Designing a minibinder against a YbjN domain-containing protein

Our target is a YbjN domain-containing protein from Bacillota, possibly just one domain of it.

The target sequence: MGRNYNQEIAMCIKNFLEKDEWQFDFEEDKGVFHFGLTLHNKIKSLEYHIVVREYDYTSYGVIPISADECKAEMAEFLTRTNYGLNNGNFELDYRDGEIRYKCFVNCDGVMPGEQIVKDSIYLPAMVVRHYADGILAVIFGMKTPEQAVKDCEEAE

Our starting binder, 78 residues long: HELSPEEAFRVRKDEAQAEALQAVAEAESEEELREKLRDILDKLIEYGMDLAVFVEGAENQEEAKEQLVDILVDILQQ

Predicted starting complex, target first:
């Protein structure tokens, strides 16, 4: 039966993951990739979900730590952080406090090149590493969201 | 008017968070900061937070607490 996603886009992602030697699962019936990455950071890992559609795909890097107990403060931190990001953004699920980084890739009219696929996977890791101290400070109530963002961005 | 268990937990958590911000601002040495962080983390354990999710290899909440204190001190002293 036909699939509800573009198999050429999925093949581009699969080829990159195989070439870059990732261990991953692909749900062929749904067009979803699953894999993990160890960050070697205060936030220890990301769980990736890449969702392929007919004309695009979205790479999600899910942080293994929930903000369920501090959603308002985390929402402020992530909103302030997102304002300065050029590619992708953080999302907060208000139902359970899940935090994820989202990279959307438009493939309408062109298949994604190897570097585009790589960036959509590596950027979540880079951004999460950069803001990890702030995320933890907010979870434990040790900085206001505004101060946490400033400290992360001044550490550059 | 009596608060539900969920409401009472949320109120106590909000109070602990406000105390944490003040305690961190008032610490005058690393030793004092570590003591204040332990007090805060002890309250969070009492309120049901599992500290093991933030660290690696801890056998119990007390070991997780000590590792987490190191992590939080590093964050605060940057």
């Amino acid at each position: 039966m036909g699939r509800n996603y573009n198999q050429e886009i999925a093949m581009c992602i699969k080829n990159f993951l195989e070439k870059d030697e990732w261990q991953f699962d692909f749900e062929e019936d749904k067009g979803v990739f699953h894999f993990g990455l160890t960050l070697h950071n205060k936030i220890k890992s990301l769980e990736y979900h890449i969702v392929v559609r007919e004309y695009d795909y979205t790479s999600y890097g899910v942080i293994p730590i929930s903000a369920d107990e501090c959603k308002a403060e985390m929402a402020e931190f992530l909103t302030r952080t997102n304002y300065g990001l050029n590619n992708g953004n953080f999302e907060l699920d208000y139902r359970d406090g899940e935090i994820r980084y989202k990279c959307f890739v438009n493939c309408d009219g062109v298949m994604p090149g190897e570097q585009i696929v790589k960036d959509s996977i590596y950027l979540p890791a880079m951004v999460v590493r950069h803001y990890a101290d702030g995320i933890l400070a907010v979870i434990f109530g040790m900085k206001t969201p505004e101060q946490a963002v400033k400290d992360c961005e001044e550490a550059e | 008017h009596e608060l539900s268990p969920e409401e009472a937990f949320r109120v106590r958590k909000d109070e602990a968070q406000a105390e944490a911000l003040q305690a961190v601002a008032e610490a005058e040495s690393e030793e004092e900061l570590r003591e204040k962080l332990r007090d805060i983390l002890d309250k969070l354990i009492e309120y049901g937070m599992d500290l093991a999710v933030f660290v690696e290899g801890a056998e119990n909440q007390e070991e997780a607490k000590e590792q987490l204190v190191d992590i939080l001190v590093d964050i605060l002293q940057q």

The target's site combines a helical stretch, including Asp133, Leu136, Ile139 and Phe140, with loops carrying Lys42, Lys44, Ile65, Glu69, Gly141, Met142 and Lys143. The binder meets it with three helices and a loop. All structures and binding effects here are computed and would need confirming by experiment. Each round makes swaps in the baseline, our best binder so far.

Round 1. The F9D+L68Y variant is predicted to bind worse than the baseline. Binder Phe9, in helix 1, only grazes target Glu69, while binder Leu68, in helix 3, rests against target Phe140. The variant has no reliable placement, and either the added acid or the bulkier ring could be responsible.

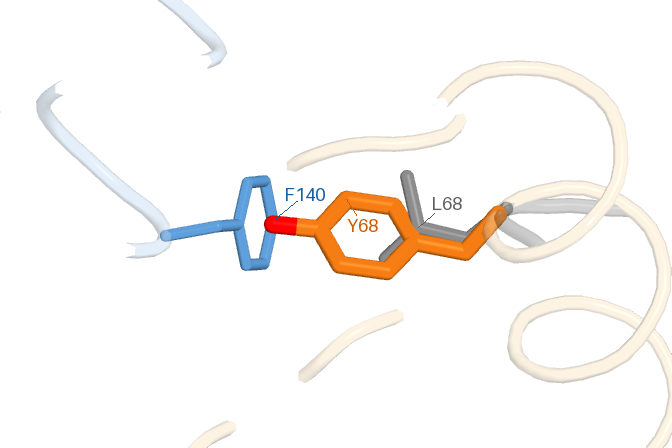
L68Y beside target Phe140, overlaid on the earlier pose, with the old side chain gray, the new one orange and target residues blue. Here and below, any dashes link polar atoms that lie close in one sampled model; some don't hold up in repeat predictions, and the text doesn't count them.

Round 2. For L21V+E56P, predicted affinity declines. Binder Leu21, in helix 1, lies against target Gly141, Met142 and Lys143, and the binder's loop residue Glu56 touches target Lys44. Valine has less reach and proline constrains the backbone, but without a trustworthy model of the complex we cannot separate their effects.

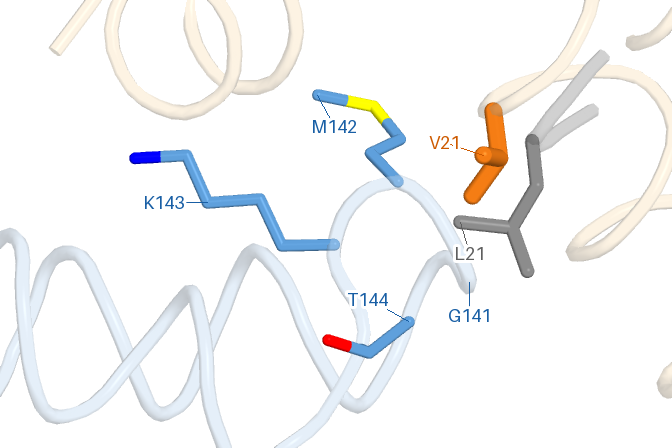
L21V overlaid on the earlier pose, with target Gly141, Met142 and Lys143.

Round 3. When L68F is introduced, predicted binding weakens. The binder's leucine contacts target Phe140, whereas with phenylalanine no convincing pose emerges. Both are hydrophobic, so the position probably depends on leucine's size and shape as well.

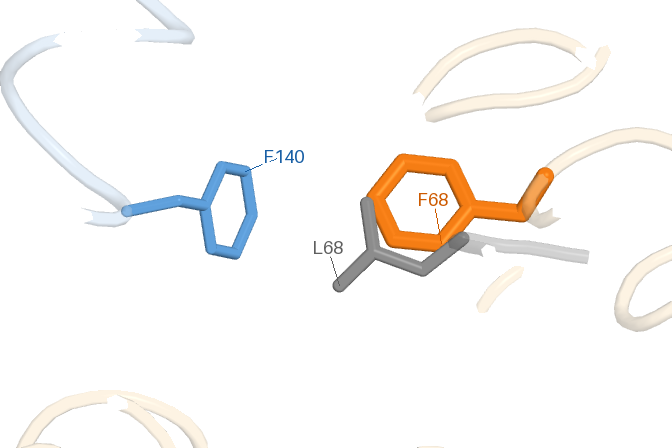
L68F beside target Phe140.

Round 4. Q17R+V53P greatly boosts predicted affinity and becomes the baseline. In binder helix 1, Gln17 leans on target Gly141, whereas Arg17 hydrogen bonds to the backbone of target Ile139. The binder's loop residue Val53 has no lasting contact, while Pro53 brushes target Lys44, Pro64 and Ile65. Binder Lys13 also gains a salt bridge with target Glu69, and binder Ala20 and Met49 reach target Gly141 and Phe140, respectively. The hydrogen bond or a stiffer loop could help, so the credit stays with the pair.

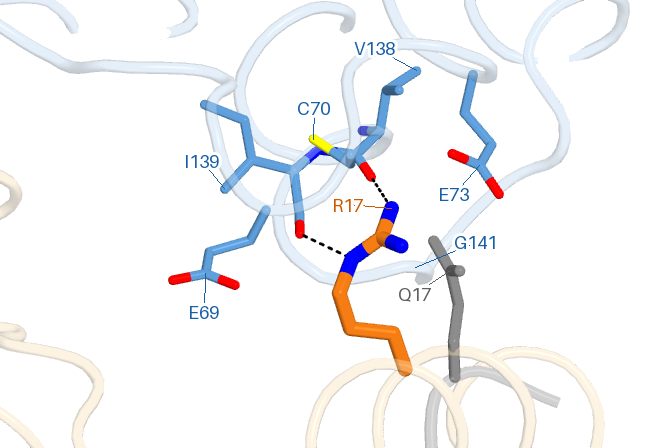
Q17R with target Glu69, Ile139 and Gly141.

Round 5. The I75Y variant is predicted to be a far worse binder. Binder Ile75, in helix 3, nestles against target Lys42, Asp133 and Leu136. With tyrosine the binder finds no dependable position, suggesting a space closely fitted to isoleucine.

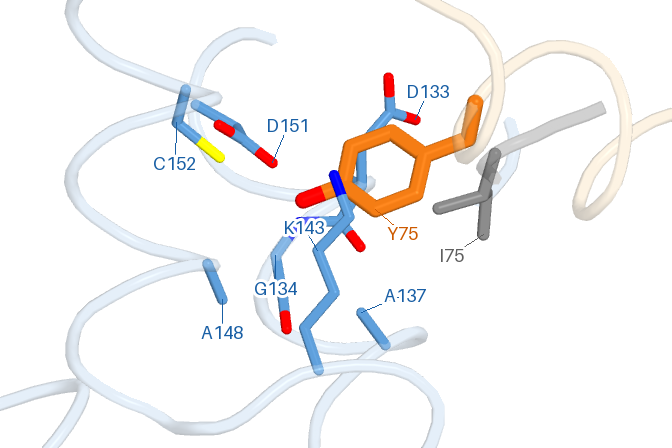
I75Y with target Asp133, Ala137 and Lys143.

Round 6. For V24A, predicted affinity is about level with the baseline, so we keep valine. Either side chain at this helix 1 position only skims target Met142. Binder Ala20 loses contact with target Gly141, apparently at little cost.

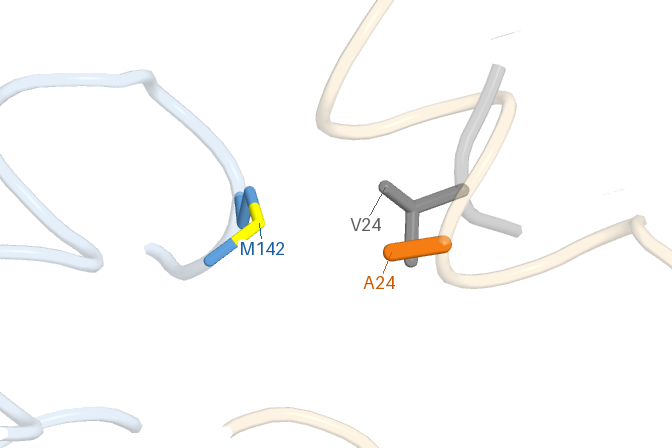
V24A beside target Met142.

Round 7. With R17W, predicted binding falls sharply. Binder Trp17 touches target Cys70, Glu73, Val138 and Gly141, but arginine's hydrogen bond to target Ile139 is gone. Binder Lys13 gains a hydrogen bond to the backbone of target Glu69, while binder Leu21 loses its backbone bond with target Gly141. Broader contact seems a poor substitute for arginine's charge and hydrogen bonding.

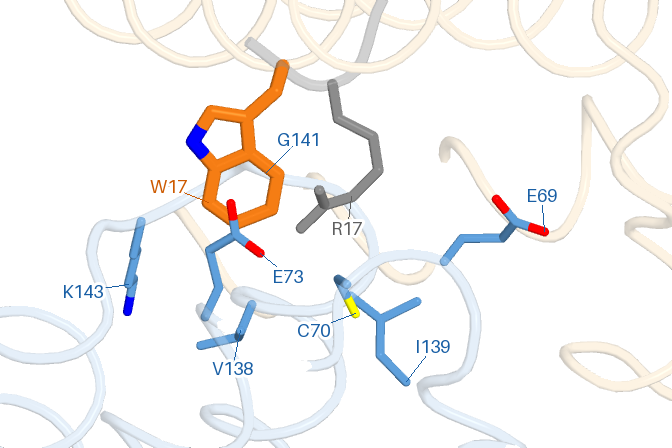
R17W with target Cys70, Glu73, Val138 and Gly141.

Round 8. R17Y severely compromises predicted affinity. Binder Tyr17 lies against target Glu73, Phe140 and Gly141, again without the bond to Ile139. Binder Phe9 settles against target Glu69, but binder Lys13 loses its salt bridge there. Both aromatic results suggest that this acidic neighborhood prefers a flexible, positive side chain.

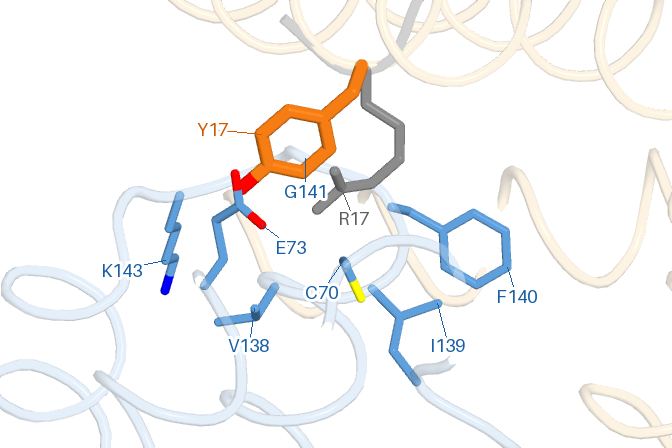
R17Y with target Glu73, Phe140 and Gly141.

Round 9. The D42A variant is predicted to bind about as well as the baseline, which stays unchanged. Neither aspartate nor alanine at this helix 2 position keeps contact with the target, which probably explains the tolerance. Binder Leu51 picks up target Phe140 without evident benefit.

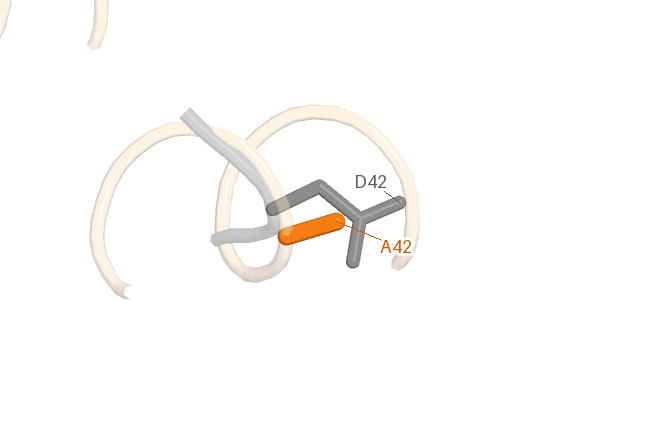
D42A, with no target residue close enough to draw.

Round 10. For L68R+D74H, predicted affinity drops steeply. Binder Arg68 still touches target Phe140, but brings charge into a hydrophobic cluster. In helix 3, binder His74 trades aspartate's salt bridge with target Lys42 for a hydrogen bond to target Asp133. The binder shifts, its Arg10 pairing with target Glu73 while its Lys13 leaves target Glu69. Either swap could drive the decline.

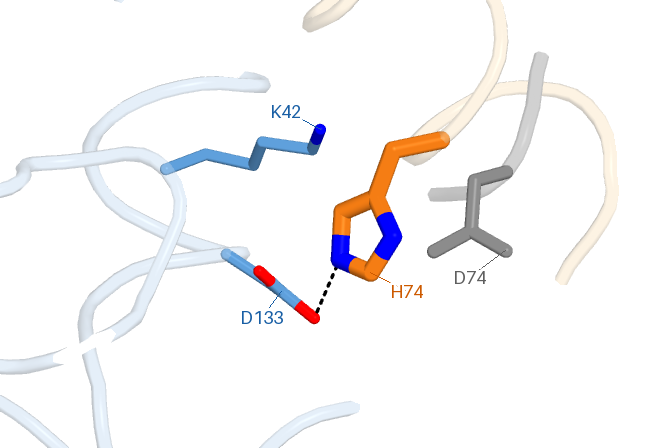
D74H with target Lys42 and Asp133.

Round 11. When L72K is introduced, predicted binding weakens greatly. Binder Leu72, in helix 3, sits against target Phe140 and Met142, and the lysine variant cannot be placed with confidence. Burying a charge between these nonpolar side chains is the likely penalty.

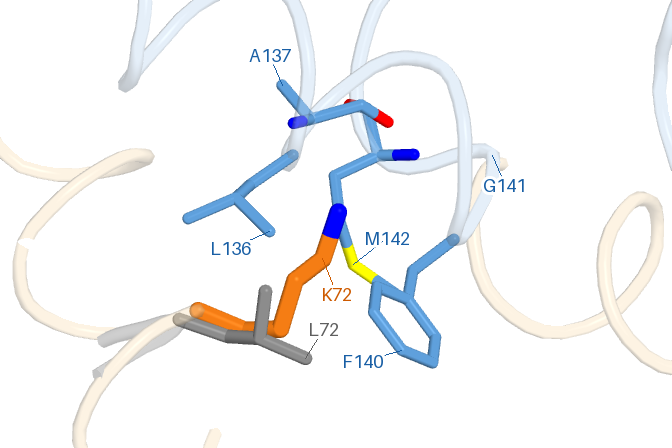
L72K overlaid on the earlier pose, with target Leu136, Phe140 and Met142.

Round 12. D14K raises predicted affinity and is carried forward. Binder Asp14, in helix 1, lightly touches target Glu69, whereas Lys14 makes no persistent contact, and binder Leu37 loses target Met142. The contacts alone don't explain the gain, though replacing a negative charge with a positive one near Glu69 may relieve repulsion.

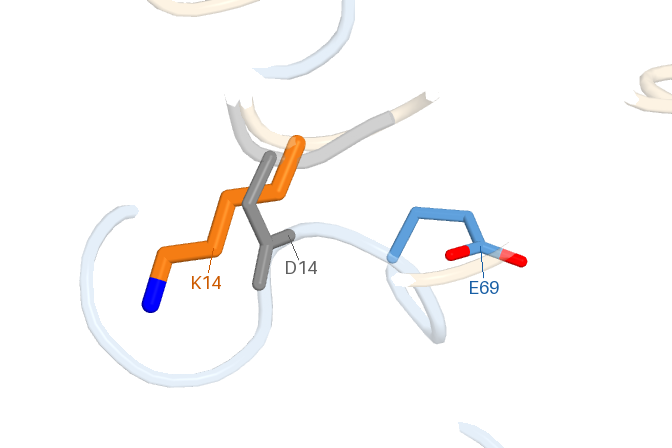
D14K near target Glu69.

Round 13. The I40P variant is predicted to bind far worse. Neither residue at this helix 2 position stays in touch with the target, but proline disrupts helical hydrogen bonding, so the damage is probably indirect. Binder Ala20 and Phe54 lose target Gly141 and Ile139, respectively, although binder Leu76 gains target Lys143.

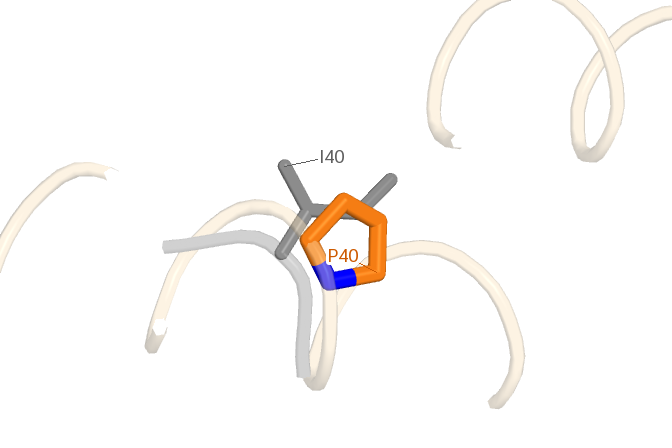
I40P, with no target residue close enough to draw.

Round 14. For L68N+I75M, predicted affinity shows a large decline. Binder Leu68, against target Phe140, turns polar, and binder Ile75, against target Lys42, Asp133 and Leu136, becomes longer and unbranched. No credible pose results, and we cannot assign the loss to either swap alone.

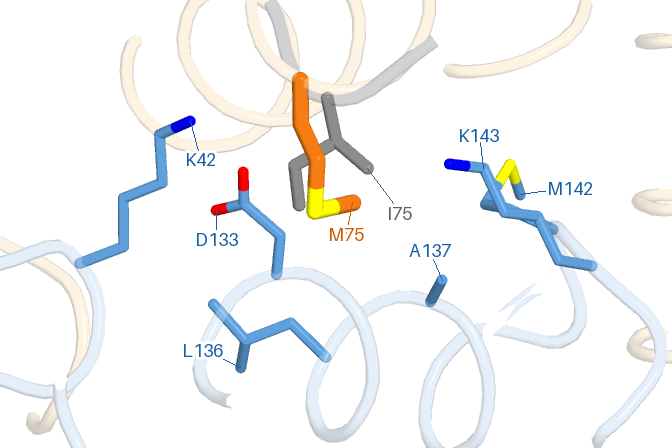
I75M with target Lys42, Asp133 and Leu136.

Round 15. With I75L, predicted binding declines. Binder Leu75 keeps isoleucine's partners, target Lys42, Asp133 and Leu136, so the contacts offer no explanation. Taken with the tyrosine and methionine variants, this suggests that isoleucine's particular shape, branched next to the backbone, fits best.

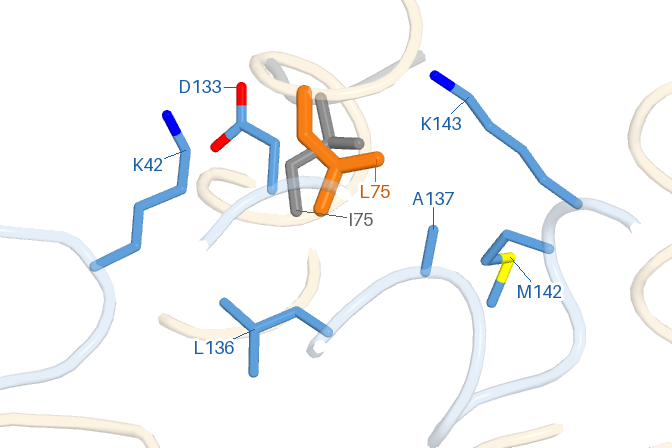
I75L with target Lys42, Asp133 and Leu136.

Round 16. K13R boosts predicted affinity and joins the baseline. Binder Arg13 keeps lysine's salt bridge with target Glu69, perhaps with better geometry from its broad guanidinium group. Binder Leu37 regains target Met142 as binder Val24 loses it, and binder Arg17 gives up its hydrogen bond to target Ile139, so that bond appears dispensable.

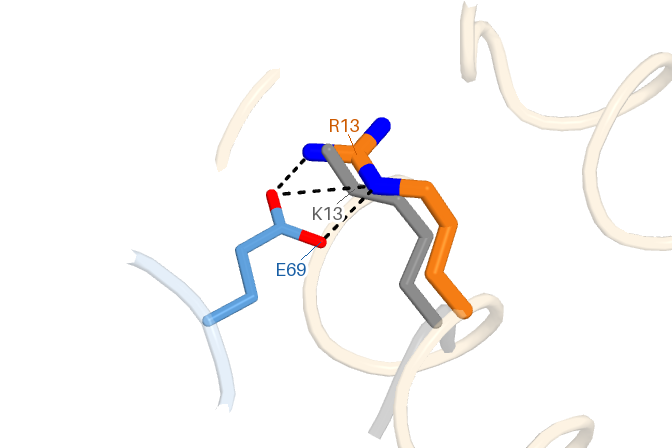
K13R beside target Glu69.

Our best design overall is therefore K13R+D14K+Q17R+V53P, with a confidently modelled interface and far better predicted binding than the start.

Its sequence: HELSPEEAFRVRRKEARAEALQAVAEAESEEELREKLRDILDKLIEYGMDLAPFVEGAENQEEAKEQLVDILVDILQQ

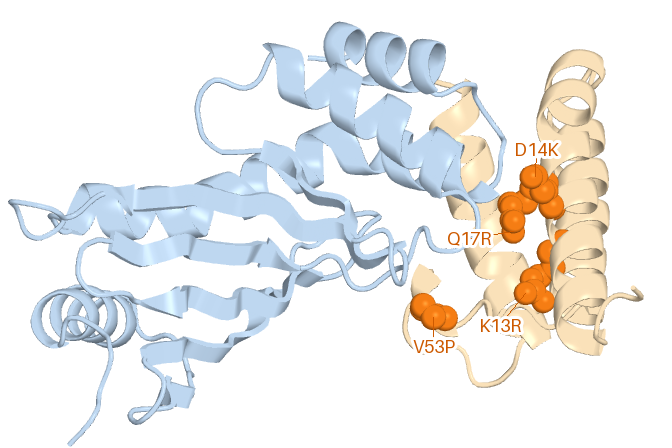
The final complex, with the target pale blue, the binder pale orange and the side chains that differ from the start as orange spheres.

So what does this target want? The predictions favor a hydrophobic cradle for its Phe140, built from binder Leu41, Leu44, Met49, Phe54, Leu68 and Leu72. They favor isoleucine at binder position 75, against target Leu136. Beside these, the model has binder Leu37, Leu72 and Leu76 covering target Met142, and binder Leu21 bonding backbone to backbone with target Gly141.

The predictions also favor positive charge along binder helix 1, where Arg10, Arg13 and Arg17 all form salt bridges with target Glu69, and lysine beats aspartate at position 14. Binder Asp74 pairs with target Lys42, and binder Pro53 is retained, though neither is tested alone. Binder positions 24 and 42 tolerate alanine. The changes to avoid, by these predictions, are aromatic rings at binder positions 17, 68 and 75, even leucine at 75, lysine at 72, and proline at 40 within helix 2.